Biochemist: The target is a consortin N-terminal domain-containing protein from Actinopteri.

Target sequence: MRRPAAGAGFMSRAGMLSDDREALYVQGRQFQQQGEPEAARKCFLTCLQGLTHVHSFQSLPDCLHQIAEVFNHEKKYVKALRFIQAEKMFYEVALADLTALQGSSGKSTVLTILAYTV

Starting antibody Fv, numbered sequentially along each chain: VH: QVQLVESGGGVVRPGRSLRLSCAASGFTITDYDMNWVRQAPGKGLEWVAYIDNSGSDKYYRDSVKGRFTISRDDSKNTLYLQMNSLRTEDTAVYYCAREPVPKLKDSGEIELDDVWGLGTTVTVSS VL: DIVMTQSPLSLSVTPGEPASISCRSSQSPSILSLVEGVDWYLQKPGHSPQLLIYLISNRASGVPDRFSGSGSGTEYTLKISRVEAEDVGVYYCMQPSENSITFGQGTKLEIK

A model of the two together, with the target as the first chain:
């Protein structure tokens, strides 16, 4: 029987469920509020393990933003930049998806590819 | 102004030890992540070791794990690579490199600055 | 461990002509791998490596705009729109991961 990820158990990279990622994100935010940025960073980065589709993690853009904030506070500016750029690309893909829904079919496949590639 | 200078290379027999030094000037070494990268004669670049700006996170390529130790002396602004149990395949030029750093230009553009040393040669031969 | 496979390993180009170097990562595509991206380095003969491109497509300080980078999935490409004599050297792609850094084998660029 699989237990919820809320305990000490670690999920495989391919096995984390969407609800488990959201719970882990909330835990990361709690560590952040408690002044434990190292633990928060680990939670947020673990949310991204095995994530291949942007829609599998509803808090993805928020999580990317928080990771960038943590790296910025750690003065790891190049790492922060990478996550800022990823957050920007998420919103660009989302905007393009809205445009494609108003236009012709088939363009959502191209925009989904952006979420996997760049 | 900003400069990295490696030293401590030499010729040694297998099984011996060497300590490489990388002296930093023009910046404070504890503000940046630092790496050692090596290049065997006629071969490509190969990452060796990493230390983060706080000094608490250290990572090594698998082939050197347990034999090499990255460290630094903050008072001397110097990065080190302690190399024990050297093997012939460790023969290379060893570079130290600082992580690239964003630089805000007067134009408002952001560019990354890159800093590498000139390298120090380690030769391990029987 | 990630393996970065470059193609071609050697390239001979007439000055003024374009050049293209590809790099394939053995890492499965994921959001984290896209965030980490790919960087490109040039090592000119007798010199230390220098950063050319970071985060797939961004030029480093002082790099001419004839250099460009792109990527898709596990495939990444460095392009030089018009090769000049100063571009001679060995080009490396590089991908960071959580605990390591991996370089490709290098692509030697020469002038014909």
């Amino acid at each position: 029987m699989r237990r919820p990820a809320a305990g000490a158990g670690f999920m495989s990279r391919a096995g984390m469920l969407s609800d488990d990622r959201e719970a882990l994100y909330v835990q990361g935010r709690q560590f952040q509020q408690q002044g434990e940025p190292e633990a928060a960073r680990k939670c947020f980065l673990t949310c991204l393990q095995g994530l291949t589709h942007v829609h599998s993690f509803q808090s993805l853009p928020d999580c990317l933003h928080q990771i960038a904030e943590v790296f910025n506070h750690e003065k790891k500016y190049v790492k922060a930049l990478r996550f800022i750029q990823a957050e920007k690309m998420f919103y660009e893909v989302a905007l393009a998806d809205l445009t494609a829904l108003q236009g012709s079919s088939g363009k959502s496949t191209v925009l989904t590819i952006l979420a996997y590639t760049v | 102004q900003v400069q990295l200078v490696e030293s401590g290379g030499g010729v040694v027999r297998p099984g011996r030890s060497l300590r490489l030094s990388c002296a930093a000037s023009g910046f404070t070494i504890t503000d940046y992540d630092m790496n050692w990268v090596r290049q065997a004669p006629g071969k490509g670049l190969e990452w060796v070791a990493y230390i983060d700006n706080s000094g608490s996170d250290k990572y090594y390529r698998d082939s050197v794990k347990g034999r090499f130790t990255i460290s630094r002396d903050d008072s001397k602004n110097t990065l080190y690579l302690q190399m024990n149990s050297l093997r012939t395949e460790d023969t290379a030029v060893y570079y130290c490199a600082r992580e690239p750093v964003p630089k805000l230009k007067d134009s408002g553009e952001i560019e990354l600055d890159d800093v590498w040393g000139l390298g120090t040669t380690v030769t391990v031969s029987s | 461990d990630i393996v970065m496979t470059q193609s071609p390993l050697s390239l001979s180009v007439t000055p003024g002509e374009p050049a293209s170097i590809s790099c394939r990562s053995s890492q499965s595509p994921s959001i984290l791998s896209l965030v980490e991206g790919v960087d490109w380095y040039l090592q000119k003969p007798g010199h230390s490596p220098q950063l050319l491109i970071y985060l797939i497509s961004n030029r480093a300080s002082g790099v001419p705009d004839r250099f460009s980078g792109s990527g898709s999935g596990t495939e990444y490409t460095l392009k030089i729109s018009r090769v000049e004599a100063e571009d001679v050297g060995v080009y490396y792609c590089m991908q960071p991961s959580e605990n390591s850094i991996t370089f490709g084998q290098g692509t030697k660029l020469e002038i014909k």

Structural biologist: All structures and binding effects here are computed, so experiments might show something different.

Biochemist: What does VH Pro100→Leu do in CDR-H3?

Structural biologist: The proline only grazes target Val78, yet replacing it gives a predicted loss. The leucine cannot be placed reliably, so contacts offer no explanation. The rigid proline may help shape the loop.

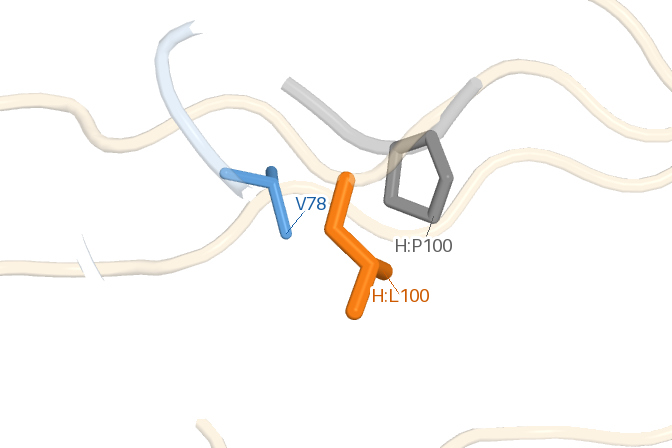
VH Pro100→Leu beside target Val78, with the old side chain gray, the new one orange and target residues blue. Dashes in these pictures mark polar contacts in a single prediction; the text goes by what most predictions agree on, which may be fewer bonds.

Biochemist: And VH Asn53→Tyr/VL Asp39→Ser?

Structural biologist: VH Asn53, in CDR-H2, hydrogen-bonds to the backbone of target Glu74 and rests against target Lys76. VL Asp39, in CDR-L1, forms a salt bridge with target Arg82. The pair is computed to be unfavorable. No dependable structure emerges, but serine cannot keep the salt bridge and tyrosine may not fit, so either could be responsible.

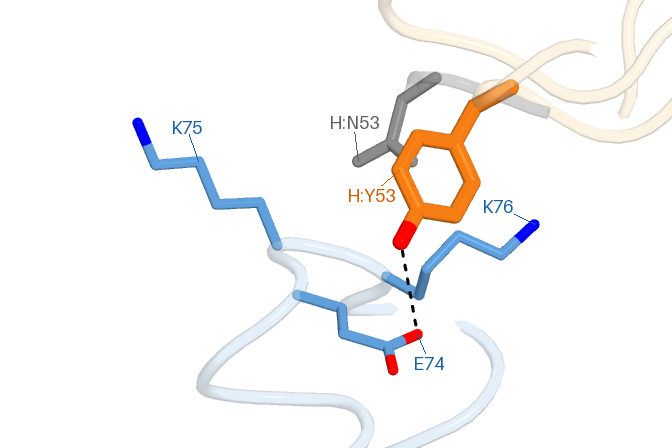
VH Asn53→Tyr with target Glu74, Lys75 and Lys76.

Biochemist: How about VH Pro102→Leu?

Structural biologist: This CDR-H3 proline lies against target Tyr77 and Val78. The mutation brings a predicted loss. The new geometry is uncertain, though leucine may be too bulky so close to the target helix.

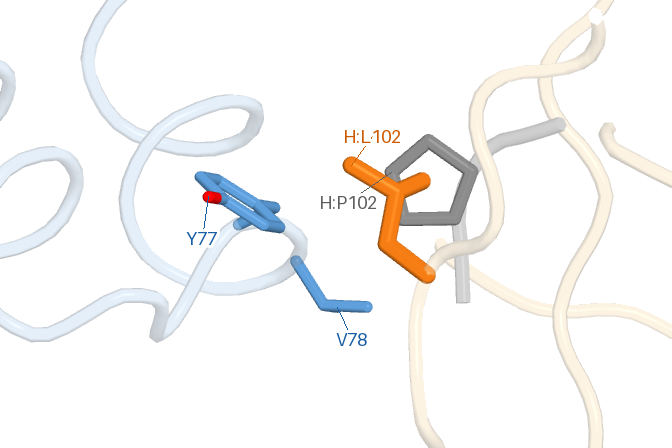
VH Pro102→Leu with target Tyr77 and Val78.

Biochemist: What happens with VL Val35→Met/VL Glu98→Asn?

Structural biologist: VL Val35, in CDR-L1, nestles against target Arg82, Phe83 and Ala86, while VL Glu98, in CDR-L3, brushes target Gln49. The predicted loss is large, and the complex is not modelled with confidence. Methionine might overfill a space suited to valine, but removing the glutamate's charge could also matter.

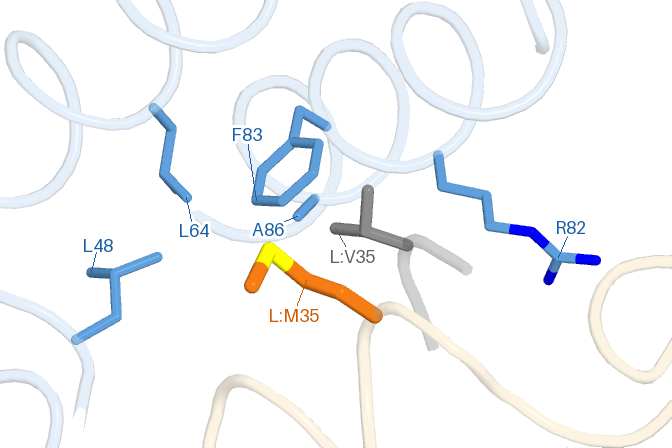
VL Val35→Met with target Leu48, Leu64, Arg82, Phe83 and Ala86.

Biochemist: And VH Glu99→Gln/VL Asp39→Trp?

Structural biologist: VH Glu99, in CDR-H3, has marginal contact with target Lys75, and VL Asp39 pairs with target Arg82. This variant is computed to be unfavorable, with no trustworthy pose. It removes two acids facing a basic surface, a plausible cost, though their effects cannot be separated.

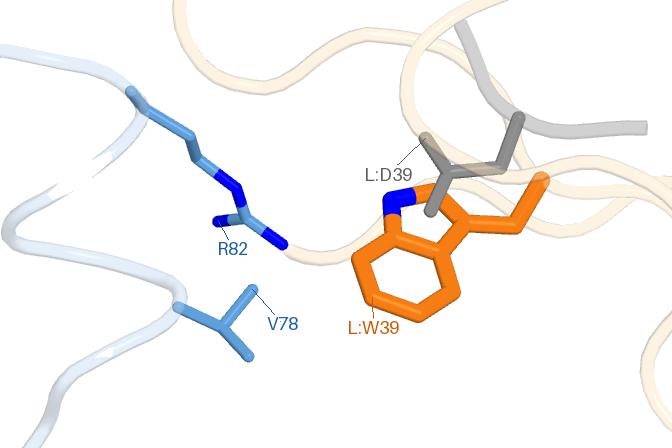
VL Asp39→Trp with target Val78 and Arg82.

Biochemist: What about VH Asp57→Asn?

Structural biologist: This CDR-H2 aspartate just reaches target Lys76. The result is a predicted loss, so the starting design remains the parent sequence. The new contacts are unclear, but asparagine is about the same size, which points to the missing negative charge.

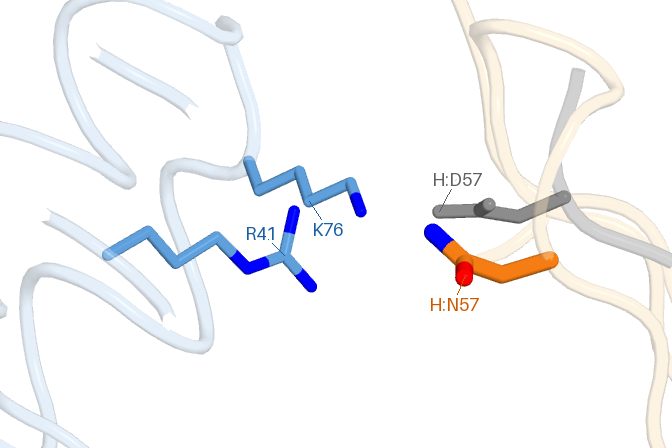
VH Asp57→Asn with target Arg41 and Lys76.

Biochemist: How does VH Asp57→Glu/VL Ile101→Met fare?

Structural biologist: The aspartate skims target Lys76, and VL Ile101, in CDR-L3, has no lasting target contact. Together they give a predicted gain and enter the parent sequence. VH Glu57 forms a salt bridge with target Arg41, while VL Met101 still makes no steady contact. Elsewhere, VH Glu99 now meets target Val78, VL Ile31 meets target Leu60, and VL Glu98 gains a backbone hydrogen bond with target Lys79. Glutamate's reach may help, but neither mutation can take sole credit.

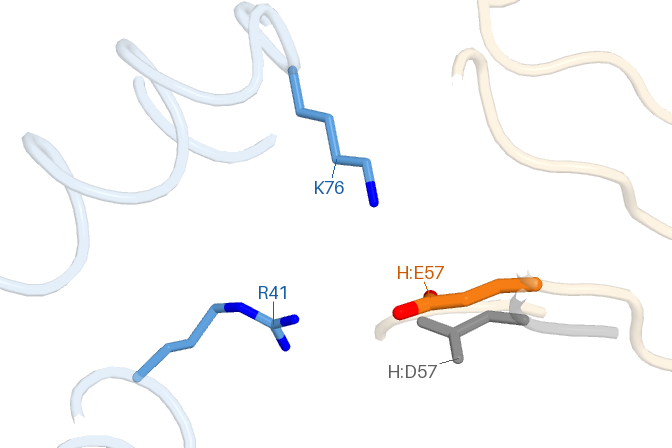
VH Asp57→Glu with target Arg41 and Lys76.

Biochemist: And VH Asp33→Glu, in CDR-H1?

Structural biologist: The aspartate makes a salt bridge with target Lys79. Lengthening it is computed to be favorable, and the mutation is carried forward. Glutamate keeps the bridge and also leans on target Lys76, although VH Tyr50 loses its hydrogen bond to target Lys79. The extra methylene probably adds packing while preserving the charge match.

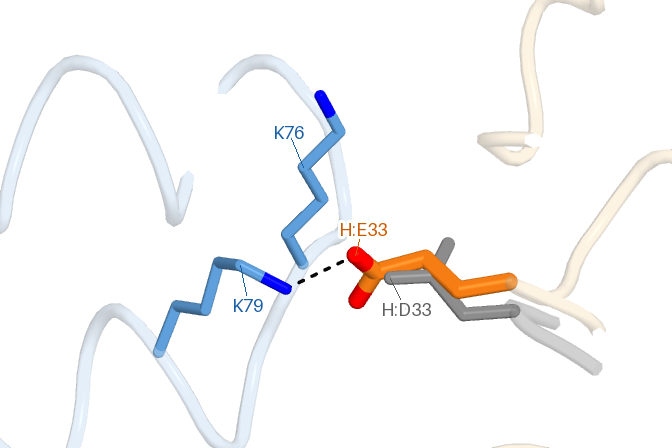
VH Asp33→Glu with target Lys76 and Lys79.

Biochemist: What comes of VH Asn53→Asp/VL Ser30→Lys?

Structural biologist: VH Asn53 bonds to the backbone of target Glu74, and VL Ser30, in CDR-L1, lightly touches target Leu51 and Thr52. There is a large predicted loss, and no reliable structure to inspect. Aspartate cannot donate a hydrogen bond to a backbone carbonyl and may repel target Glu74, while lysine could disturb CDR-L1. Either or both may contribute.

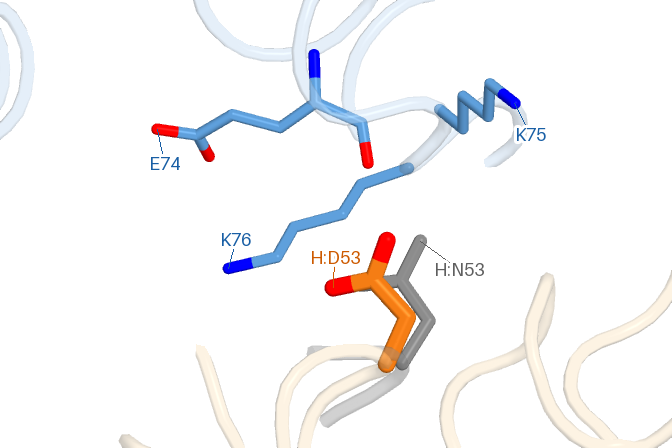
VH Asn53→Asp with target Glu74, Lys75 and Lys76.

Biochemist: How about VH Val101→Ile/VL Glu36→Trp?

Structural biologist: VH Val101, in CDR-H3, has no persistent target contact. VL Glu36, in CDR-L1, makes a backbone hydrogen bond with target Arg82. The predicted gain is large, and this becomes the parent sequence. Tryptophan keeps that bond and settles against target Phe71, Lys79, Arg82 and Phe83, while VL Glu98 picks up target Leu45. VH Ile101 makes no steady contact, so the likelier cause is the indole covering aromatic rings and the aliphatic stems of basic residues, though this pair alone cannot establish that.

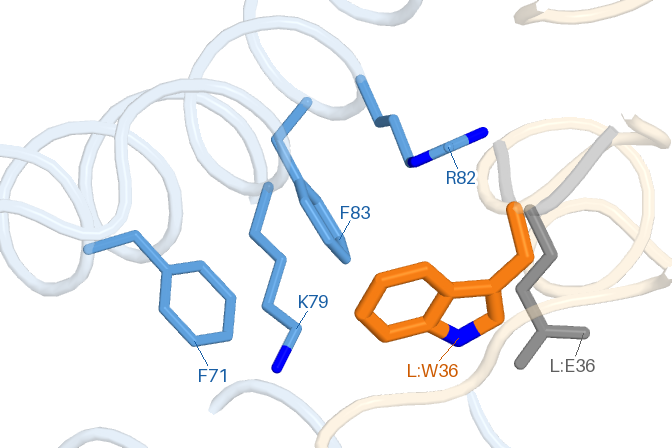
VL Glu36→Trp with target Phe71, Lys79, Arg82 and Phe83.

Biochemist: What does VH Glu57→Asp do in this background?

Structural biologist: Here the glutamate bridges to target Arg41 and Lys76 but also lies near the like charges of target Glu38 and Glu74. Shortening it is computed to be neutral, so glutamate stays. Aspartate loses both bridges and remains close to target Glu38 alone. Lost attraction and eased repulsion may roughly cancel, which cautions against attributing the earlier gain to length.

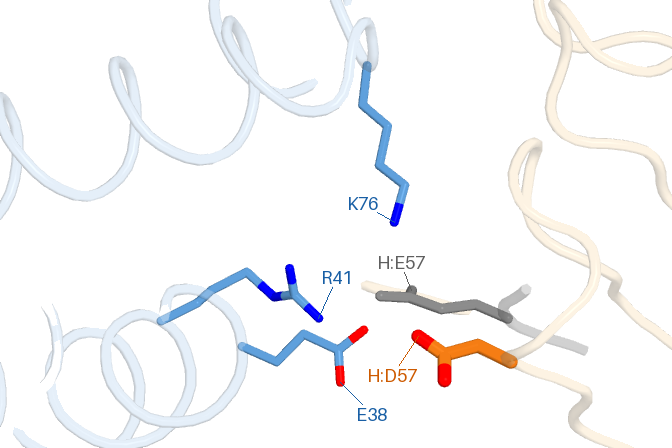
VH Glu57→Asp with target Glu38, Arg41 and Lys76.

Biochemist: And VL Trp36→Gln?

Structural biologist: The tryptophan covers target Phe71, Lys79, Arg82 and Phe83. Replacing it produces a predicted loss. Glutamine retains only the backbone hydrogen bond with target Arg82. VL Leu32 also loses target Phe83 and VL Glu98 loses target Leu45, and new VH contacts with target Lys76 and Val78 apparently do not compensate. This single mutation supports a role for the ring's packing.

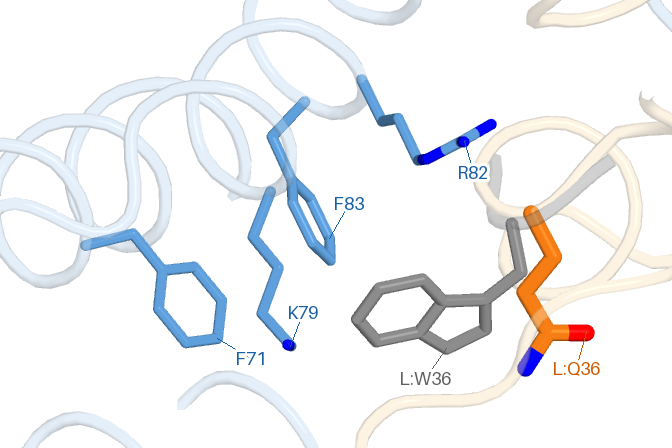
VL Trp36→Gln with target Phe71, Lys79, Arg82 and Phe83.

Biochemist: What about VH Asn53→Gln/VH Pro102→Ala?

Structural biologist: The asparagine bonds to the backbone of target Glu74, and the proline rests on target Tyr77. Predicted binding is essentially unchanged, and the parent sequence stands. Glutamine bonds to the backbones of target Glu74 and Lys75 and contacts target Lys76, while alanine merely grazes target Val78. VH Asp52 and VH Glu57 lose their salt bridges to target Lys76, so gains and losses may balance.

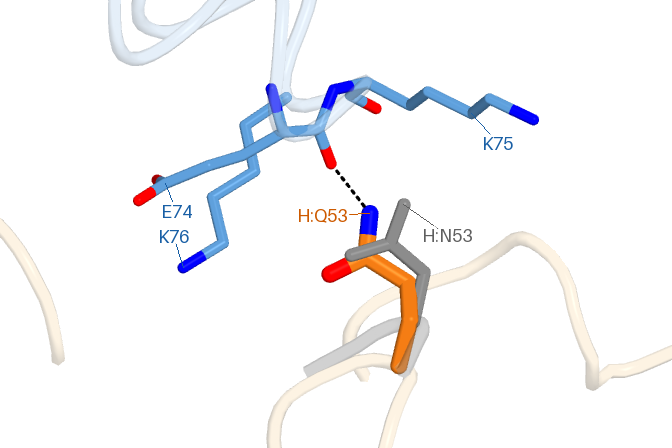
VH Asn53→Gln with target Glu74, Lys75 and Lys76.

Biochemist: And VH Tyr50→Asp?

Structural biologist: This CDR-H2 tyrosine now has only glancing contact with target Lys76 and Lys79. The mutation is computed to be unfavorable. Aspartate finds no stable partner on the target despite those lysines. The contacts explain little, but the ring may support neighboring binder side chains.

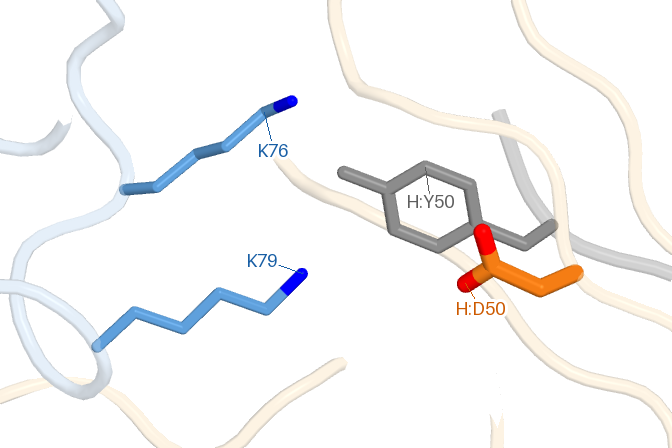
VH Tyr50→Asp with target Lys76 and Lys79.

Biochemist: Which variant ranks highest overall?

Structural biologist: The one carrying VH Asp33→Glu/VH Asp57→Glu/VH Val101→Ile/VL Glu36→Trp/VL Ile101→Met. It shows a large predicted gain over the start, with a confidently modelled interface.

Its sequence is: VH: QVQLVESGGGVVRPGRSLRLSCAASGFTITDYEMNWVRQAPGKGLEWVAYIDNSGSEKYYRDSVKGRFTISRDDSKNTLYLQMNSLRTEDTAVYYCAREPIPKLKDSGEIELDDVWGLGTTVTVSS VL: DIVMTQSPLSLSVTPGEPASISCRSSQSPSILSLVWGVDWYLQKPGHSPQLLIYLISNRASGVPDRFSGSGSGTEYTLKISRVEAEDVGVYYCMQPSENSMTFGQGTKLEIK

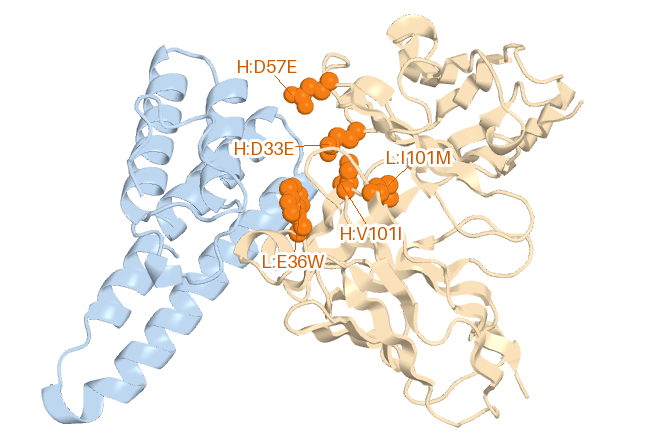
The whole final complex, with the target pale blue, the binder pale orange and side chains that differ from the start as orange spheres.

Biochemist: What does this target want from a binder?

Structural biologist: The predictions favor hydrophobic packing from CDR-L1, especially a large aromatic at VL 36 against target Phe71 and Phe83. Beside it, VL Leu32 and VL Val35 also contact target Phe83, and VL Ile31 pairs backbone to backbone with target Leu51.

They also favor acids facing the target's basic residues: glutamate at VH 33 for Lys79, and either acid at VH 57, near Arg41 and Lys76. VH Asp52, VL Asp39 and VL Glu98 bridge to target Lys76, Arg82 and Arg41 respectively, though no variant isolates their contributions. An amide appears to suit VH 53, proline VH 100, a compact residue VH 102, and tyrosine VH 50.

The predictions argue against leucine at either CDR-H3 proline, neutralizing VH 57, and trading the rings at VL 36 or VH 50 for smaller polar side chains. Less certainly, since the evidence comes from paired mutations, they discourage removing the acids at VL 39 or VL 98, methionine at VL 35, lysine at VL 30, and tyrosine or aspartate at VH 53.